# A nanobody against the helical face of a peroxiredoxin

A tryptophan, flanked in its helix by methionine, tyrosine and isoleucine, marks a hydrophobic patch on a peroxiredoxin from the TACK group of archaea. This protein is the target, and the binder is a nanobody of 122 residues. Every complex described here is a computed model, and every binding outcome is a prediction rather than a measurement.

Target sequence: MAKVGIVLGTNELSKVLYAGMWAVISASMGDEVIVFATMDGVKAFLKENPDFKVTDEASKKVKESKEDVLSYYRKAKKTGKLKIYACSYASKLFGLEKGNYDDVVDDIVGITSFQMDLEGGQLLSVW

Starting nanobody: EVQLVESGGGLVQPGGSLTLSCAASGFTLSSYIVAWYRQAPGKKRELVAGIGPGGIKFYMDSVKGRFTISRDNAKNSVYLQMNSLRAEDTAVYYCAAVRNGGIDPPELSFYWGQGTLVTVSS

Predicted complex (target, then binder):
């Protein structure tokens, strides 16, 4: 059984979707998946007003399709194989606490905790 | 019968090319995320490339520029064009499909195949 780590450092809509697709297919295959949202990436998981950037052509097409990009993360969590962490530094930078995040977010942790949990897994960085 | 079948694996020299096919029967792939995985002997399984229902593609870093994933809904198939093959690409390649809802029952929304062997050797 493999581990997959996904660092999500952006709230660009198409990239949040890419990370979600990696997460759901890997979790469905039975891999342990850890998403680490950092920097602007934490904004994708805000409870009330998820904040997405729509600047590239792919993001504009995703927005036009009205696809719910977070649905991929919710499906991956239903497998029991996905953990979603928000970066503690980024959370402090934006004044965010656990309650500000969607329930899909499991915890606020530092990058060291993410690195230890991933040890030896495949890493994907999405910026 | 509902199944997802890989084909196109084989023996190839370094620098060569292969096209892998992933064909669905008994269900329609057009609304699925389809991804290729690979596993070398003694190694952990890794995700190689994927394609979403809208045609958005993603690749692991080590295959970017060498591999191309594509979808042909008319043939109910997904393809992985592998160019500039290296010894490190030697693995069993698996095709997997997942859908986040739709008309299919939830318990039938995920499929994967038996795999096809790719050997890159001098």
């Amino acid at each position: 059984m493999a581990k997959v780590g996904i660092v999500l450092g952006t709230n660009e809509l198409s990239k949040v979707l890419y990370a979600g697709m990696w997460a759901v297919i890997s979790a469905s295959m039975g891999d342990e998946v850890i998403v680490f949202a950092t920097m602007d990436g934490v904004k994708a998981f805000l409870k009330e007003n998820p904040d997405f950037k729509v600047t590239d052509e792919a993001s504009k097409k995703v927005k036009e399709s009205k696809e719910d990009v977070l649905s991929y993360y919710r499906k991956a969590k239903k497998t029991g194989k996905l953990k979603i962490y928000a970066c503690s530094y980024a959370s402090k930078l934006f004044g965010l606490e656990k309650g500000n995040y969607d329930d899909v977010v499991d915890d606020i942790v530092g990058i060291t905790s993410f690195q230890m949990d991933l040890e030896g897994g495949q890493l994907l960085s999405v910026w | 019968e509902v199944q997802l079948v890989e084909s196109g694996g084989g023996l190839v020299q370094p620098g060569g090319s292969l096209t892998l096919s992933c064909a669905a029967s008994g269900f329609t792939l057009s609304s699925y995320i389809v991804a290729w995985y690979r596993q070398a002997p003694g190694k952990k399984r890794e995700l190689v490339a994927g394609i979403g229902p809208g045609g958005i593609k993603f690749y692991m870093d080590s295959v970017k520029g060498r591999f191309t994933i594509s979808r042909d809904n008319a043939k109910n198939s997904v393809y992985l064009q592998m160019n500039s093959l290296r010894a490190e690409d030697t693995a069993v390649y698996y095709c997997a499909a997942v859908r986040n809802g739709g008309i299919d029952p939830p318990e039938l929304s995920f499929y994967w195949g038996q795999g096809t062997l790719v050997t890159v050797s001098s």

Residues are numbered sequentially along each chain, not by an antibody scheme. At the start, binder Ala35, Ala96 and Val98 surround target Ile25, while binder Tyr37, Arg45, Phe110 and Trp112 gather around target Met29. CDR2 covers target Tyr18, Met21 and Trp22, and CDR3 reaches target Tyr72 and Lys75. Each mutant is made from the running best and compared with it.

## The helix bearing target Trp22

Lys57Ser/Tyr59Asp/Val98Tyr is predicted to weaken binding. Beforehand, binder Lys57 and Tyr59 only graze target Tyr18 and Trp22, respectively, while Val98 rests against target Ile25. Tyrosine may be too bulky there, but the mutant has no reliable pose, and the effects of its substitutions cannot be separated.

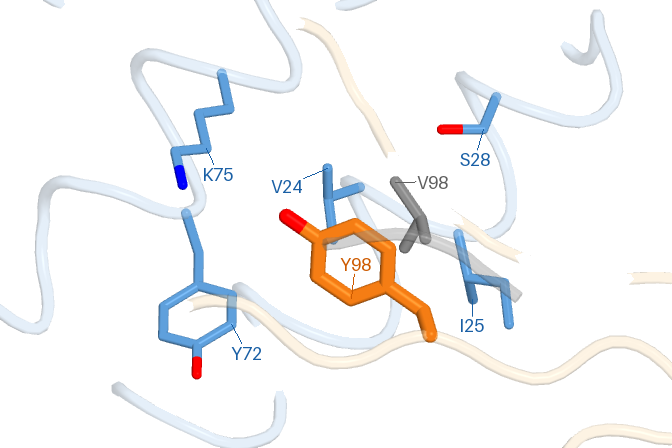
Val98Tyr, with the old side chain in gray, the new one in orange, and target residues including Ile25 and Ser28 in blue. Each close-up shows one of several predicted models, with close polar atoms joined by dashes; the text goes by what most predictions agree on, which may be fewer bonds.

Ile56Val/Phe58Met/Gly101Gln is less likely to bind, by the model. In the running best, binder Ile56 lies against target Tyr18, Phe58 covers target Met21 and Trp22, and Gly101 skims target Lys75. Trimming one side chain and removing an aromatic ring could reduce hydrophobic packing, although the mutant's placement is too uncertain to confirm this.

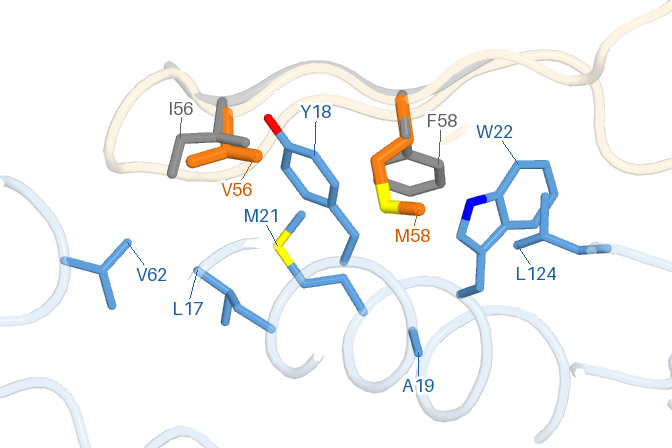
Phe58Met and Ile56Val, laid onto the earlier pose beside target Tyr18, Met21 and Trp22.

Phe58Ile alone is computed to be unfavorable. It removes the ring that meets target Met21 and Trp22, and no dependable pose remains. With these neighbors, the smaller, branched isoleucine probably fails to replace the broad surface of phenylalanine.

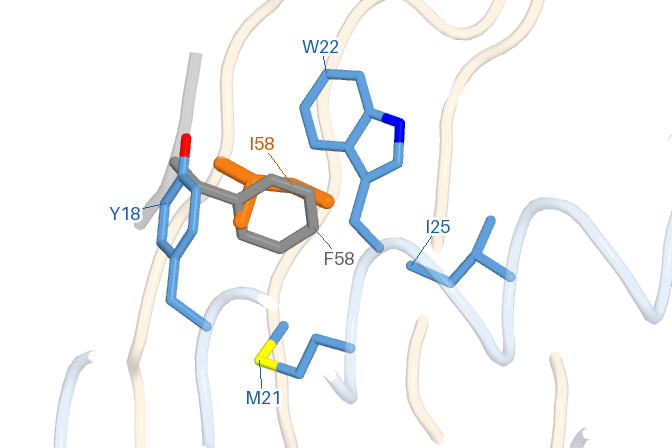
Phe58Ile with target Tyr18, Met21, Trp22 and Ile25.

## Where CDR2 and CDR3 meet the target

Arg99Gln is predicted to weaken binding, so the starting design remains the running best. The hydrogen bond to target Lys75 persists, as expected of a bond made by the binder's backbone. Binder Ala96 loses contact with target Ile25, but the local contacts offer no clear explanation.

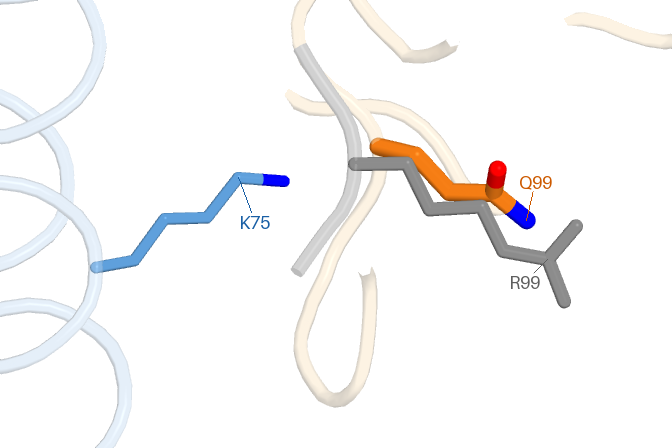
Arg99Gln beside target Lys75.

Gly54Tyr/Ile56Phe/Phe58Ile is predicted to strengthen binding and becomes the running best. Where glycine makes no lasting contact, binder Tyr54 lies against target Ser65 and Glu67. Phe56 keeps the contact with target Tyr18 and adds Ser14, Leu17 and Val62, while binder Ile58 adds target Tyr18 to Met21 and Trp22. The wider packing seems to outweigh the loss of framework hydrogen bonds to target Ser26 and Gln122. Since Phe58Ile is unfavorable alone, one or both new rings probably compensate for it or change its fit.

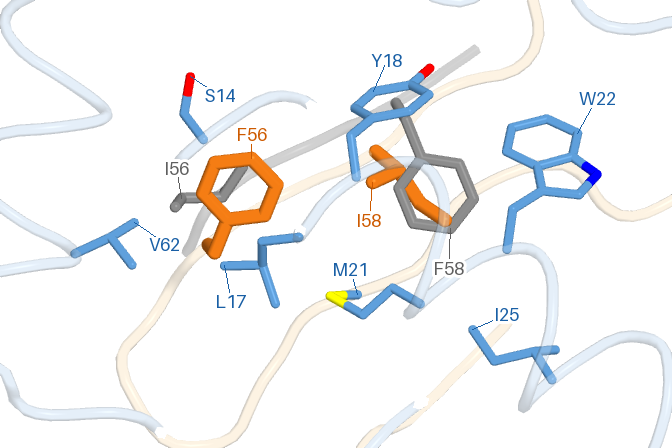
Ile56Phe and Phe58Ile among target Leu17, Tyr18, Met21, Trp22 and Val62.

Gly102Ala/Leu108Phe/Phe110Tyr leaves predicted binding about the same and is not kept. Binder Ala102 loses glycine's faint contact with target Lys75, and Phe108, unlike leucine, brushes target Ser28 and Thr79. Binder Tyr110 retains target Met29 but gives up Ser28. These small exchanges may cancel.

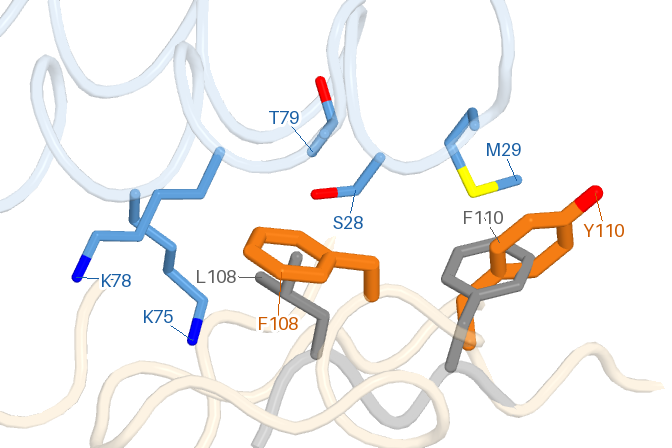
Leu108Phe and Phe110Tyr near target Ser28, Met29 and Thr79, with the old binder laid onto the new pose.

Gly52Asn is computed to be strongly unfavorable. Binder Gly52 only just reaches target Met21, and the mutant cannot be placed with confidence. The loops of this particular design may not accommodate the added side chain, but the contacts do not establish a cause.

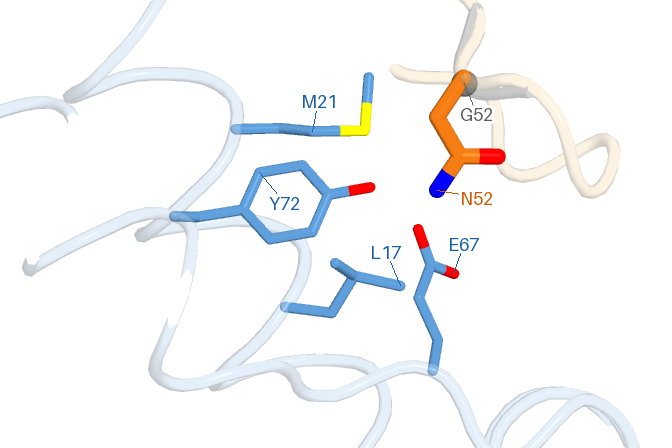
Gly52Asn, laid onto the earlier pose near target Met21, Glu67 and Tyr72.

## Around target Tyr72 and Met21

Asn100Ile is more likely to bind, by the model, and is carried forward. Binder Asn100 leans only on target Tyr72, whereas isoleucine also reaches target Val24, Ser71 and Lys75. A branched hydrocarbon plausibly suits this surface, where a valine, an aromatic ring and the aliphatic stem of a lysine all offer nonpolar contact.

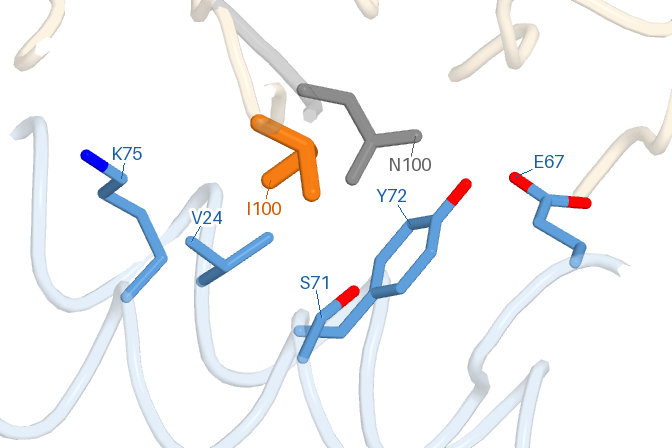
Asn100Ile with target Val24, Ser71, Tyr72 and Lys75.

Gly50Trp/Gly52Lys/Leu108Val is predicted to weaken binding greatly. Both binder glycines lie just within reach of target Met21, and Gly50 also approaches target Ile25, while binder Leu108 has no stable partner. No reliable pose emerges. An indole ring and a long, charged side chain could crowd this hydrophobic helix, though neither is tested alone.

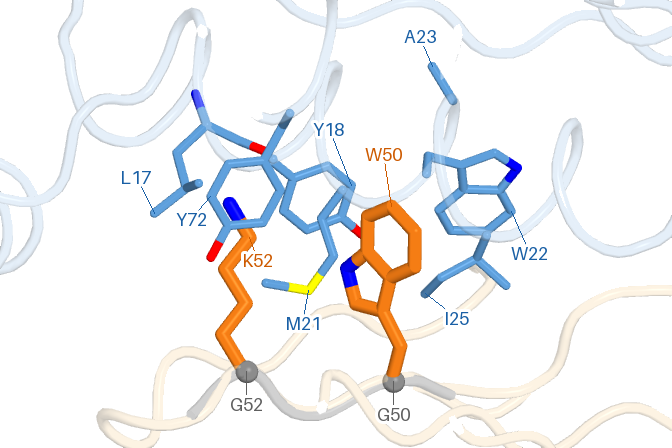
Gly50Trp and Gly52Lys, laid onto the earlier pose beside target Met21, Trp22 and Ile25.

Gly52Asn/Gly101Leu/Leu108Ile is computed to be favorable and becomes the running best. In place of glycine's marginal contact, binder Asn52 nestles against target Met21 and Tyr72 and forms hydrogen bonds with Glu67 and Tyr72. Its amide appears well suited to this polar border of the patch. Binder Ile33 loses target Met21, and binder Ile100 loses target Val24 and Ser71.

Binder positions 101 and 108 make no persistent target contact before or after. Yet Gly52Asn alone is strongly unfavorable in the earlier background, so its value seems to depend on Ile100, Leu101, Ile108 or some combination of them.

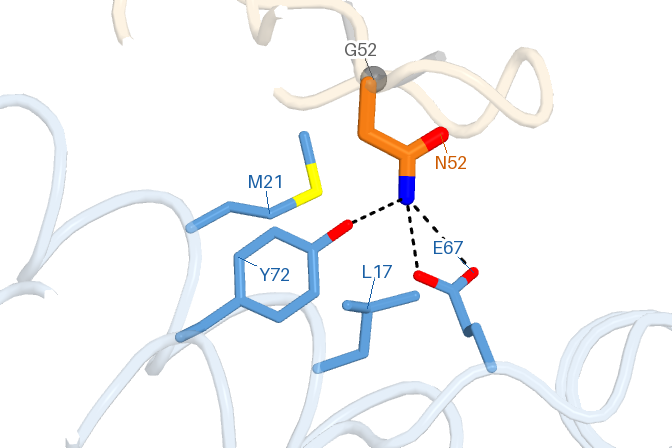
Gly52Asn with target Leu17, Met21, Glu67 and Tyr72.

## The hydrophobic center and its rim

Ile33Val/Ala35Ile/Phe110Ser is far less likely to bind, by the model. Binder positions 33 and 35 both still touch target Ile25, but the shorter Val33 no longer reaches target Tyr72. Ser110 gives up phenylalanine's packing against target Ser28 and Met29, and binder Ile100 loses target Lys75. The combined loss of nonpolar contact is a likely cause.

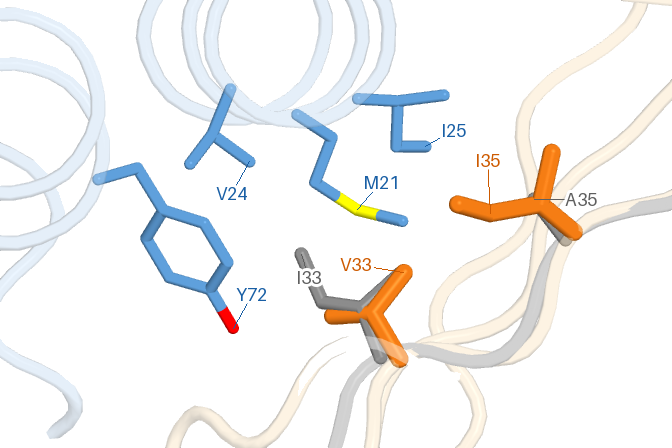
Ile33Val and Ala35Ile near target Met21, Ile25 and Tyr72.

For Tyr54Arg/Ile58Leu/Ser109Arg, the prediction is much weaker binding. Binder Arg54 trades ring packing against target Ser65 and Glu67 for a salt bridge to Glu67. Leu58 keeps isoleucine's partners, and Arg109 loses serine's slight touch on target Lys75. The nanobody shifts, losing hydrogen bonds to target Ile25 and Lys75 and the contact of binder Ile100 with target Tyr72. The new ion pair apparently cannot repay these losses.

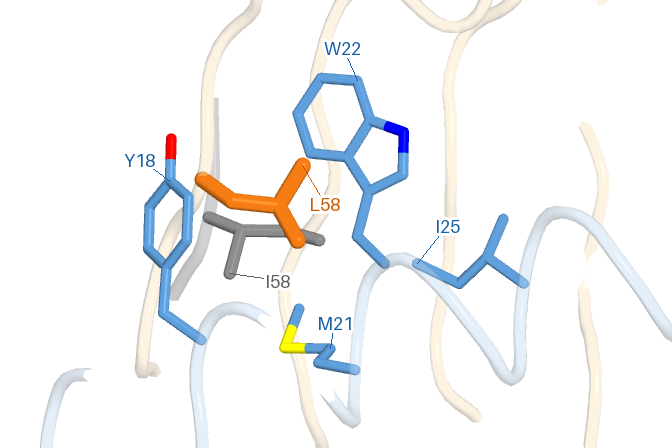
Ile58Leu beside target Tyr18, Met21 and Trp22.

Ile58Leu/Tyr59Phe/Val98Leu is computed to be unfavorable. Binder Leu58 still meets target Tyr18, Met21 and Trp22, and Phe59 preserves the backbone hydrogen bond to target Tyr18. Binder Leu98 keeps target Ser28 and adds Val24 and Lys75. The contacts do not explain the result; touching more residues need not mean fitting better.

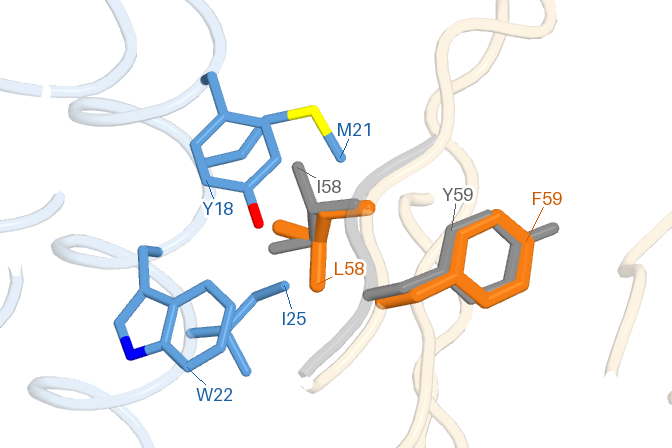
Ile58Leu and Tyr59Phe with target Tyr18, Met21 and Trp22.

Pro53Val/Phe56Lys/Val98His is predicted to weaken binding sharply. In the running best, binder Pro53 grazes target Tyr72, Phe56 sits among target Leu17, Met21 and Val62, and Val98 meets target Ser28. Placing lysine in that nonpolar cluster is probably costly, and losing proline may loosen CDR2, but the mutant yields no trustworthy pose to check either idea.

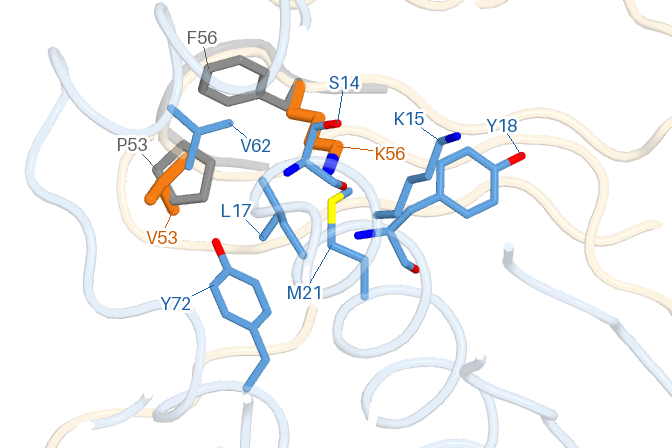
Phe56Lys and Pro53Val, laid onto the earlier pose near target Leu17, Met21, Val62 and Tyr72.

Ile33Phe makes the nanobody much less likely to bind, by the model. The ring keeps isoleucine's contacts with target Ile25 and Tyr72 and adds Met21. However, binder Tyr37 loses its hydrogen bond to the backbone of target Ile25, and binder Val98 leaves target Ser28. The larger side chain may act as a wedge that holds its neighbors away from the helix.

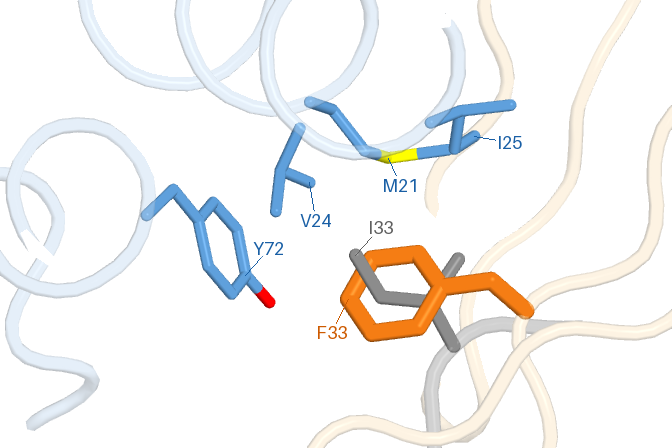
Ile33Phe among target Met21, Val24, Ile25 and Tyr72.

## The interface as a whole

The overall best carries Gly52Asn/Gly54Tyr/Ile56Phe/Phe58Ile/Asn100Ile/Gly101Leu/Leu108Ile. Its interface is modeled with confidence, and it is predicted to bind far better than the starting nanobody.

Final sequence: EVQLVESGGGLVQPGGSLTLSCAASGFTLSSYIVAWYRQAPGKKRELVAGINPYGFKIYMDSVKGRFTISRDNAKNSVYLQMNSLRAEDTAVYYCAAVRILGIDPPEISFYWGQGTLVTVSS

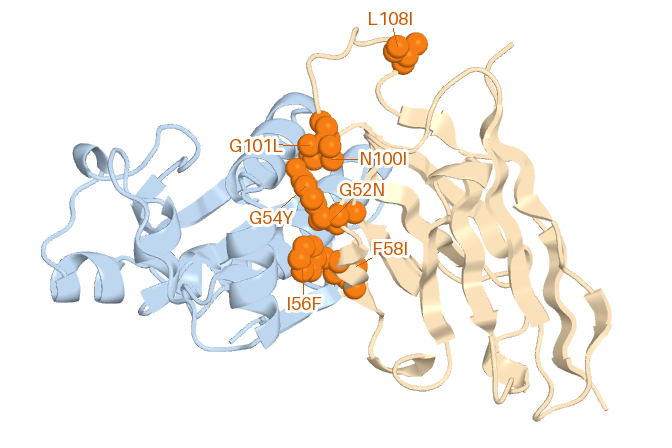
The final complex, with the target in pale blue, the binder in pale orange, and side chains that differ from the start as orange spheres.

The predictions favor a closely fitted hydrophobic surface along the target helix from Leu17 to Met29. On the binder, this means aromatic Phe56 against target Leu17, Met21 and Val62, accompanied by Ile58 over target Tyr18 and Trp22. Compact Ile33 and Ala35 meet target Ile25, and the rings of Tyr37, Phe110 and Trp112 surround target Met29. Nonpolar Ile100 extends the packing to target Tyr72 and Lys75.

At the rim, the favored design lays Tyr54 against target Ser65 and Glu67 and, with the final CDR3, uses the amide of Asn52 to bond with target Glu67 and Tyr72. Binder Arg45 pairs with target Asp31, and binder Asp104 with target Lys75.

The predictions disfavor phenylalanine at binder position 33, glutamine at 99, and changes that cost Tyr37 its hydrogen bond to the backbone of target Ile25. With less certainty, because they appear only in combination, bulk at 50, charge at 56 and a small polar residue at 110 are also best avoided. Substitutions at 52 and 58 should be judged together with the rest of the binder, since their computed effects appear to depend on context.